# Nanobody variants against a Verminephrobacter DNA alkylation repair protein

The target is a DNA alkylation repair protein from Verminephrobacter: MEKMDVSRRAALNRGEVEARNLAECLAINQSVLLKTVLSEIGMSKTADSVFAMADLSGTEGISHKMAKIGMALREALGNERYKEQIMQKMALHPSDTVRSWAAFVVARAADGMALEERLAAVRAFAADTHFGVREWAWMATRPYLAADIAQAIRCLTPWTADGDANIRRFSVESIRPRGVWCEHIKELKECPWKAEALLDRLHADSSRYVQDSVSNWINDASKSQPKWAQQLCERWSKNADGHSKRIISRALRTLSKKETSRQTTR

The starting nanobody, numbered sequentially rather than by an antibody scheme, is: QLQLVESGGGLVQAGGSMRLSCAASGTTLLAMPGWHRQAPGKQRELVAKIQGERTYADDSVKGRFTISRDNTKNTVYLQMNSLKVEDTAVYYCAAEILTSRGATYWGQGTQVTVSS

Structure prediction before any mutation:
């Protein structure tokens, strides 16, 4: 394991640089960062309340810490005269962790928020230049998407036509049946054909970032609905270009391993 | 209501240069201004954008196109060098306003035609 330089760790904890990878994201002291940022964004008077609400003394994993800080900030911002300027400072902050807190604030602003409004609010973070912010953006939004998959698909479908590959990737990754650091979406594990029209729009996407997300989505579903995954990929293989071929190959990787194992053990 | 107005498009020879401008109405600072393009028969694609102090440019234009901004004029620029016929498209300015509600605004577009 490579040790992080003391100067770099301090810069990360002061919010001066972006994390380069997941290991650096995990190494950030979010309590130190939050204290610095609250002063920077003009919330020094509410800092004690934010720390009390976030309760960062626990041993929770990074996703719970992110959500707790985001929710504490959301509550504190409800009383701020300059809420929108403060949100802009966080959303443009040099630190990807701080921008990820802002993504939680907007994605979970209210339980009764219309899904289209929620997606519009989170869109800037779904398009962030930093990979971590984009991951937190869809993870923050996912519980609301999972609560009504039919509506989620309707609202996400226009995103599949976006000129920004990050936005197209969000439309698929955010409703992935078996996400890694999040709850599975049982409805899509069992009934992946509900998303078929959305996936069809991306069957030949030119972005490897989008291709990988589409492939992983289908691969997730292939573990519970192998015939559907095979039939979809067979339909896409007709006149497939190189982009479609890459998607199909990666999408069927679990099924290919099963077939190889059966042939090997026969 | 925020309005984005593009200018600077037109006809240019391959290998030439052109600068597009996008003026935003009012004093609202644009959080993630950018340029998109749509060639005939193709899907609209992101060309370049600014986020804070960082810029992004699509691989197809890296090294040739540079996005910049002048906050005193509330204007975003796309400097396009070494133009290719493949760069022919309608270029759209877009910006996101980072509010609690979020909003995306689009310009009407400006035609760029690169002739061989």

All structures and binding outcomes here come from computational prediction rather than measurement.

## A31Y and Q51K

Replacements A31Y in CDR1 and Q51K in CDR2 rank far worse than the starting design, which remains the baseline. Originally, A31 rests against target L92, and Q51 hydrogen-bonds to target D128 and T129. The candidate cannot be placed reliably, so its contacts offer no explanation.

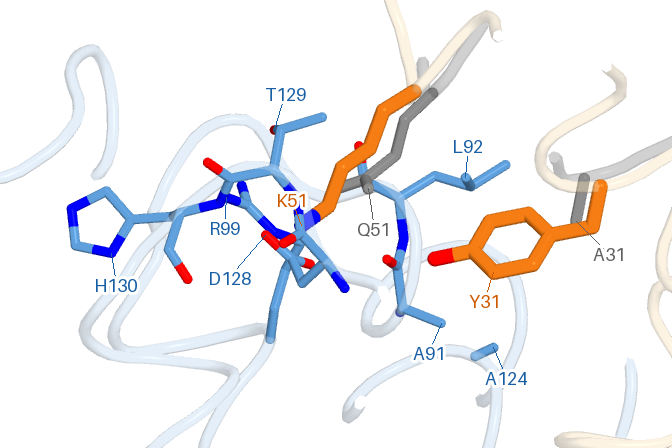
Q51K and A31Y are overlaid on the starting pose near target L92, D128 and T129, with old side chains gray, new ones orange and target residues blue. Dashes in these pictures mark polar contacts in a single prediction; the text follows the consensus of the predictions, so the two can differ.

## P33L and T99S

P33L in CDR1 and T99S in CDR3 are expected to enhance affinity, and both enter the baseline. Position 33 makes no consistent contact, while position 99 shifts from grazing target E84 to grazing target A120 and A121. Binder Q51 gains a hydrogen bond to target T129, M32 leaves target A124, and L98 exchanges target L92 and A124 for Q88 and F125, suggesting an indirect benefit.

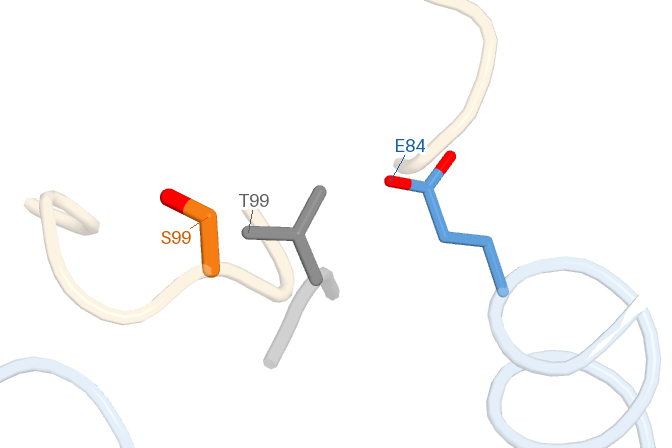
T99S is shown with target E84.

## T28Y and G102Y

The calculation strongly disfavors T28Y with G102Y. In CDR3, Y102 gains packing against target A120 and R123 and a hydrogen bond to the latter, but binder T104 loses its own bond to that arginine. In CDR1, position 28 loses its backbone hydrogen bond to target Q88. These losses may outweigh the added packing.

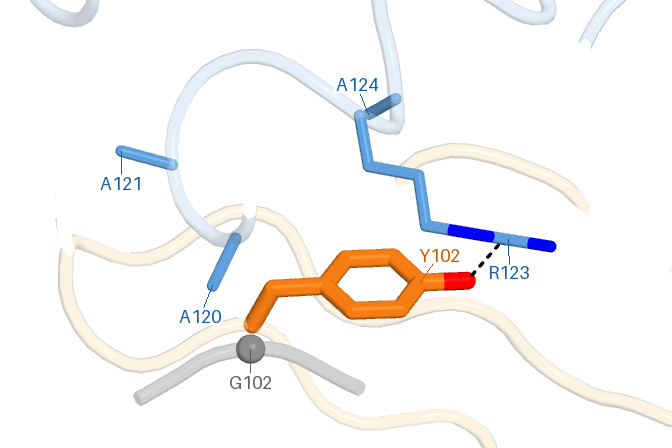
G102Y is shown with target A120, A121, R123 and A124.

## S100P and T104L

The CDR3 replacements S100P and T104L rank about level with the baseline and are not retained. Either residue at 100 only brushes the target helix around A120. L104 gives up the hydrogen bond to target R123, which therefore appears dispensable.

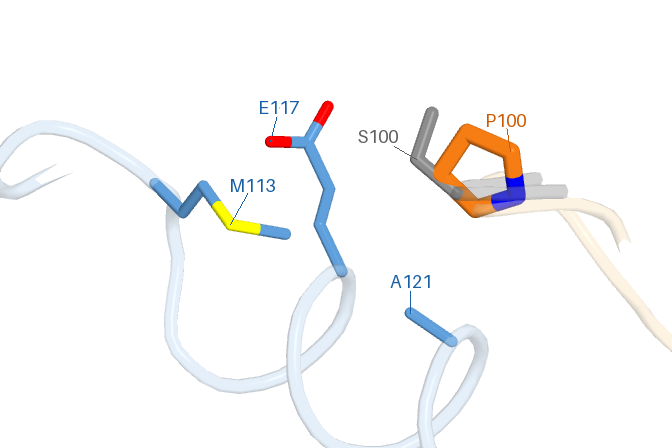
S100P appears beside target M113, E117 and A121.

## L29P and A31L

The predicted effect of L29P with A31L is positive, and both are carried forward. P29 keeps contact with target Q88 but releases target E84. Where A31 made only glancing contact, L31 packs against target A91 and L92, a nonpolar patch that plausibly suits leucine. Binder S99 also gains a backbone hydrogen bond with target A121.

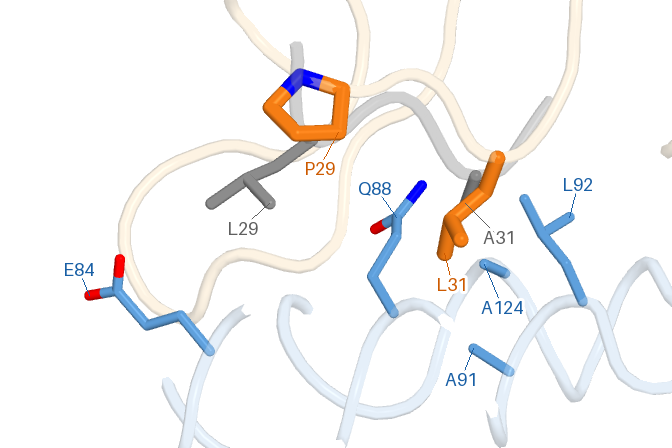
A31L and L29P are shown with target Q88, A91 and L92.

## P29L and L30N

Combining the reversion P29L with L30N is expected to reduce affinity. Both CDR1 positions keep their contacts with target Q88, so the cause is not evident locally. In CDR3, however, S99 loses its backbone bond to target A121 and S100 leaves target E117.

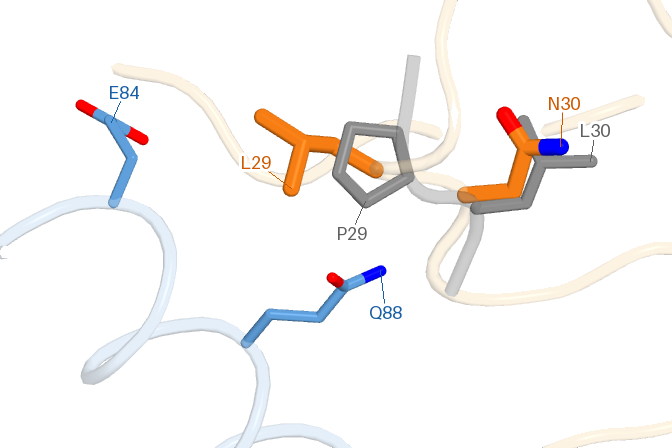
L30N and P29L appear with target E84 and Q88.

## L31S and R101Y

The candidate carrying L31S and R101Y is expected to be a much weaker binder. Small, polar S31 loses the packing against target A91 and L92, whereas position 101 still just grazes target A120. Binder L30 loses its bond to target Q88, and L98 trades target M87 and F125 for Q88. Removing the leucine seems the likelier cause.

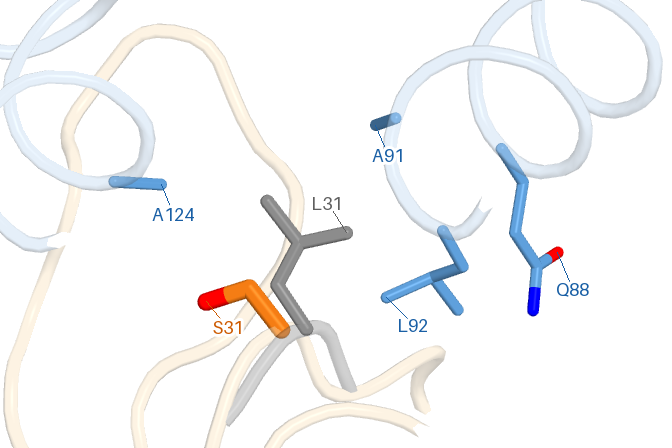
L31S is shown with target Q88, A91, L92 and A124.

## L30I, M32I and S100N

L30I, M32I and S100N together rank better and form the new baseline. I30 gives up the backbone bond to target Q88, but I32 covers target A124 as well as A127, and N100 maintains contact with target E117. Branched isoleucine may fit the two alanines more closely than methionine, although its contribution is not isolated.

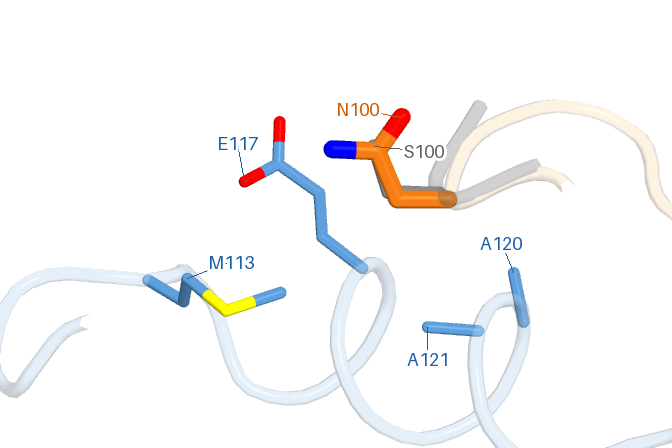
S100N appears beside target M113, E117, A120 and A121.

## K49I and N100Y

K49I with N100Y is disfavored by the calculation. In CDR2, K49 forms a salt bridge with target D164 and a hydrogen bond to the backbone of target A127; isoleucine can make neither and rests on target T129. Y100 adds contacts with target M113 and A121, apparently without compensating.

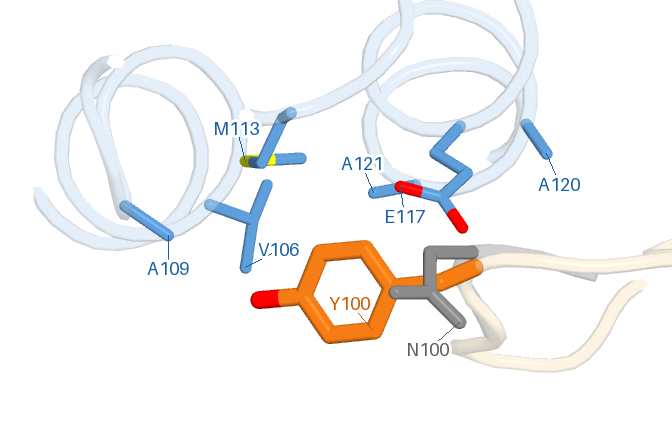
N100Y is shown with target M113, E117 and A121.

## Q51Y, R54K and A103W

Q51Y, R54K and A103W have a large negative predicted effect. Y51 exchanges hydrogen bonds with target D128 and T129 for one to the backbone of target A91. K54 preserves the salt bridge with target E18 but also loses its bond to target T129. W103, like alanine, contacts target A120 and R123, so the disrupted CDR2 network is the more plausible explanation.

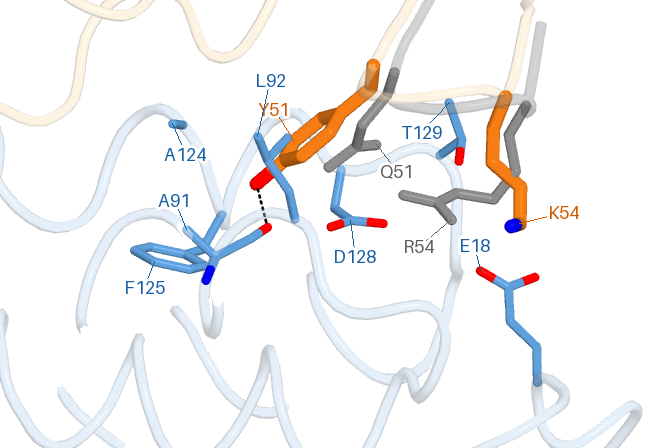
Q51Y and R54K appear with target E18, A91, D128 and T129.

## E96R, S99M and R101Y

The CDR3 combination E96R, S99M and R101Y ranks worse. R96 replaces a salt bridge to target R123 with a nearby like charge, although it pairs with target D162 instead. M99 loses the backbone bond to target A121, and Y101 remains peripheral. Repulsion and a loosened loop may both contribute.

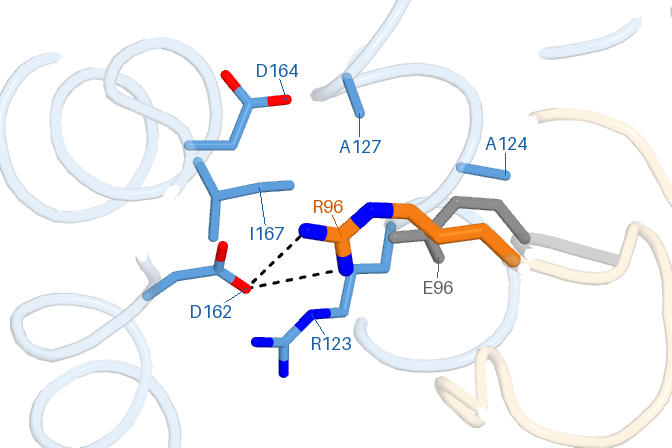
E96R is shown with target R123, D162 and I167.

## E96D and T104L

E96D with T104L leaves predicted affinity essentially unchanged, and the baseline stands. The shorter D96 loses packing against target R123 but keeps the salt bridge, while L104 packs against that arginine instead of hydrogen-bonding to it. Charge seems more important than length at position 96.

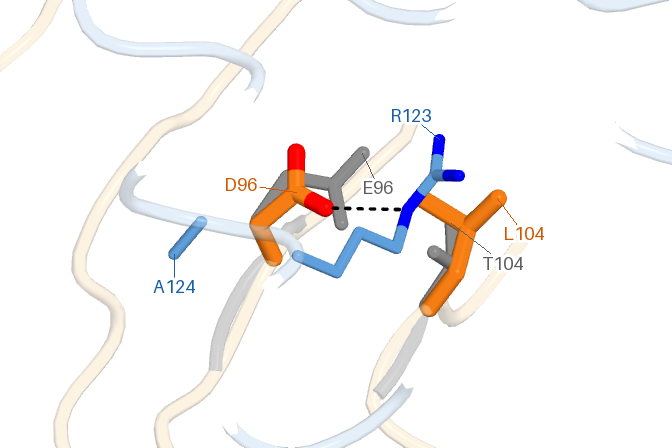
E96D and T104L appear beside target R123 and A124.

## L31F, Q51F and E96Q

L31F, Q51F and E96Q are expected to reduce affinity sharply. F31 retains the leucine's contacts and adds target F125. However, F51 cannot reproduce the hydrogen bonds to target D128 and T129, and neutral Q96 loses the salt bridge with target R123. Extra aromatic packing appears a poor substitute for these polar interactions.

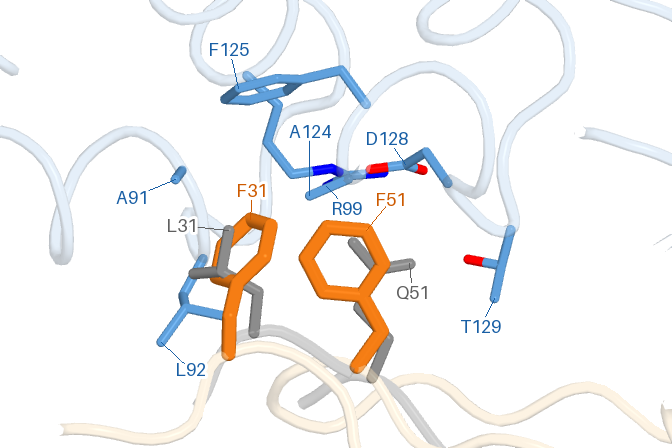
Q51F and L31F are shown with target L92, F125, D128 and T129.

## P29K and R101N

The predicted effect of P29K with R101N is neutral, and neither is adopted. K29 lies against target Q88 as proline does, and N101 only skims target A120, suggesting that both positions tolerate change.

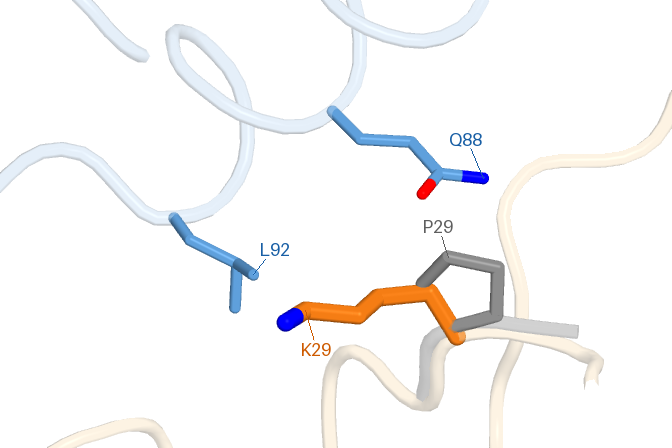
P29K appears with target Q88 and L92.

## I32F and S99Y

I32F with S99Y is expected to give a weaker binder. F32 extends its contacts to target D128, while Y99 reaches target V106 but loses the backbone bond to target A121. Binder L31, H36 and Q51 each lose some packing, so the larger rings may displace other parts of the interface.

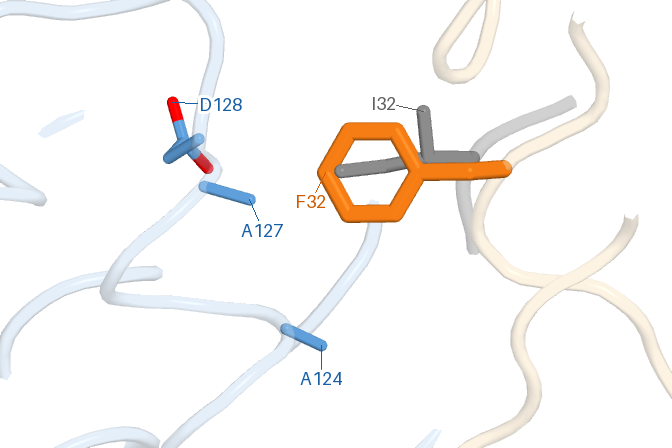
I32F is shown with target A124, A127 and D128.

## E96D and A103S

E96D with A103S ranks about the same as the baseline, which is kept. D96 again preserves the salt bridge with target R123. S103 makes lighter contact than alanine with target A120 and R123, at little apparent cost.

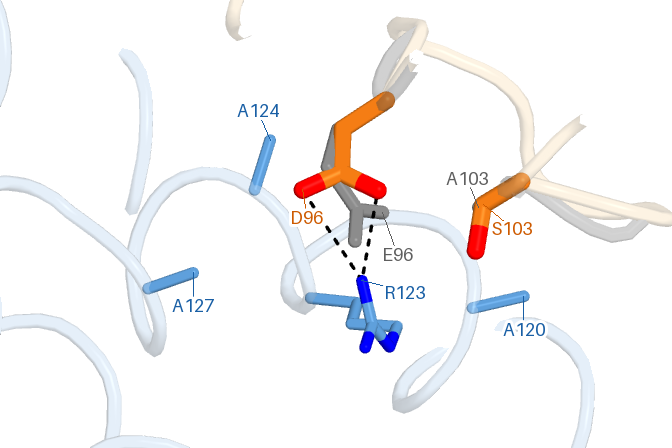
E96D and A103S appear beside target A120 and R123.

## I30M, K49H and Q51K

I30M, K49H and Q51K are strongly disfavored by the calculation. M30 recovers the backbone bond to target Q88, but H49 loses both the salt bridge with target D164 and the hydrogen bond to target A127. K51 pairs with target D128, yet loses its bonds to target T129 and approaches the positively charged target R99. The CDR2 changes probably dominate.

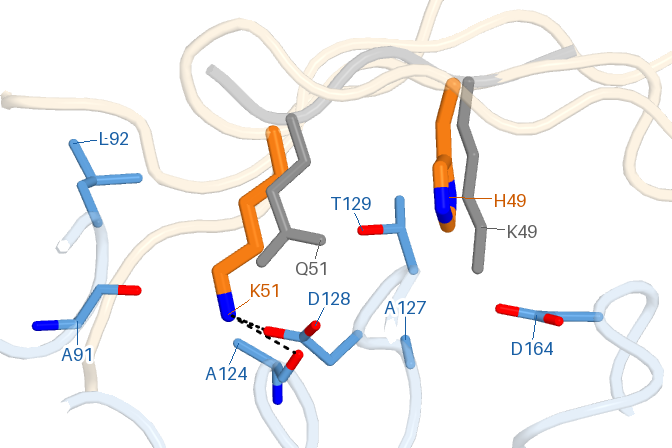
Q51K and K49H are shown with target A127, D128, T129 and D164.

## The resulting design and the target's preferences

The best design carries L29P, L30I, A31L, M32I, P33L, T99S and S100N. It ranks far better than the start, and its interface is confidently predicted.

Its sequence is: QLQLVESGGGLVQAGGSMRLSCAASGTTPILILGWHRQAPGKQRELVAKIQGERTYADDSVKGRFTISRDNTKNTVYLQMNSLKVEDTAVYYCAAEILSNRGATYWGQGTQVTVSS

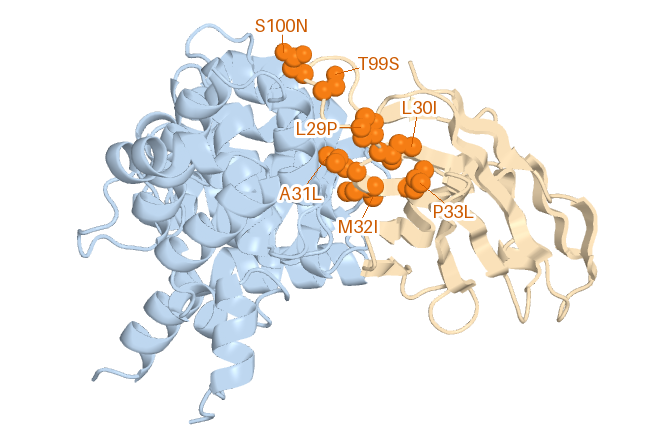
The final complex shows the target in pale blue, the binder in pale orange and the replaced side chains as orange spheres.

The predictions favor medium-sized aliphatic side chains against the target's helices: binder L31 on target A91, L92 and A124, I32 on target A124 and A127, and the unvaried L98 on target M87, Q88 and F125. A small serine at binder position 99 accommodates backbone pairing with target A121, while framework H36 and L46, also unvaried, meet the target loop at G163 and D164.

They equally favor preserving the polar contacts: binder K49 with target A127 and D164, Q51 with target D128 and T129, R54 with target E18 and T129, and either acidic residue at 96 with target R123. Binder positions 29, 100 and 104 appear more permissive.

Because every candidate combines replacements, individual preferences remain inferences. With that limit, the predictions argue against serine at binder position 31, removing lysine at 49, aromatic or positive residues at 51, losing the negative charge at 96, and adding bulk at the expense of existing hydrogen bonds.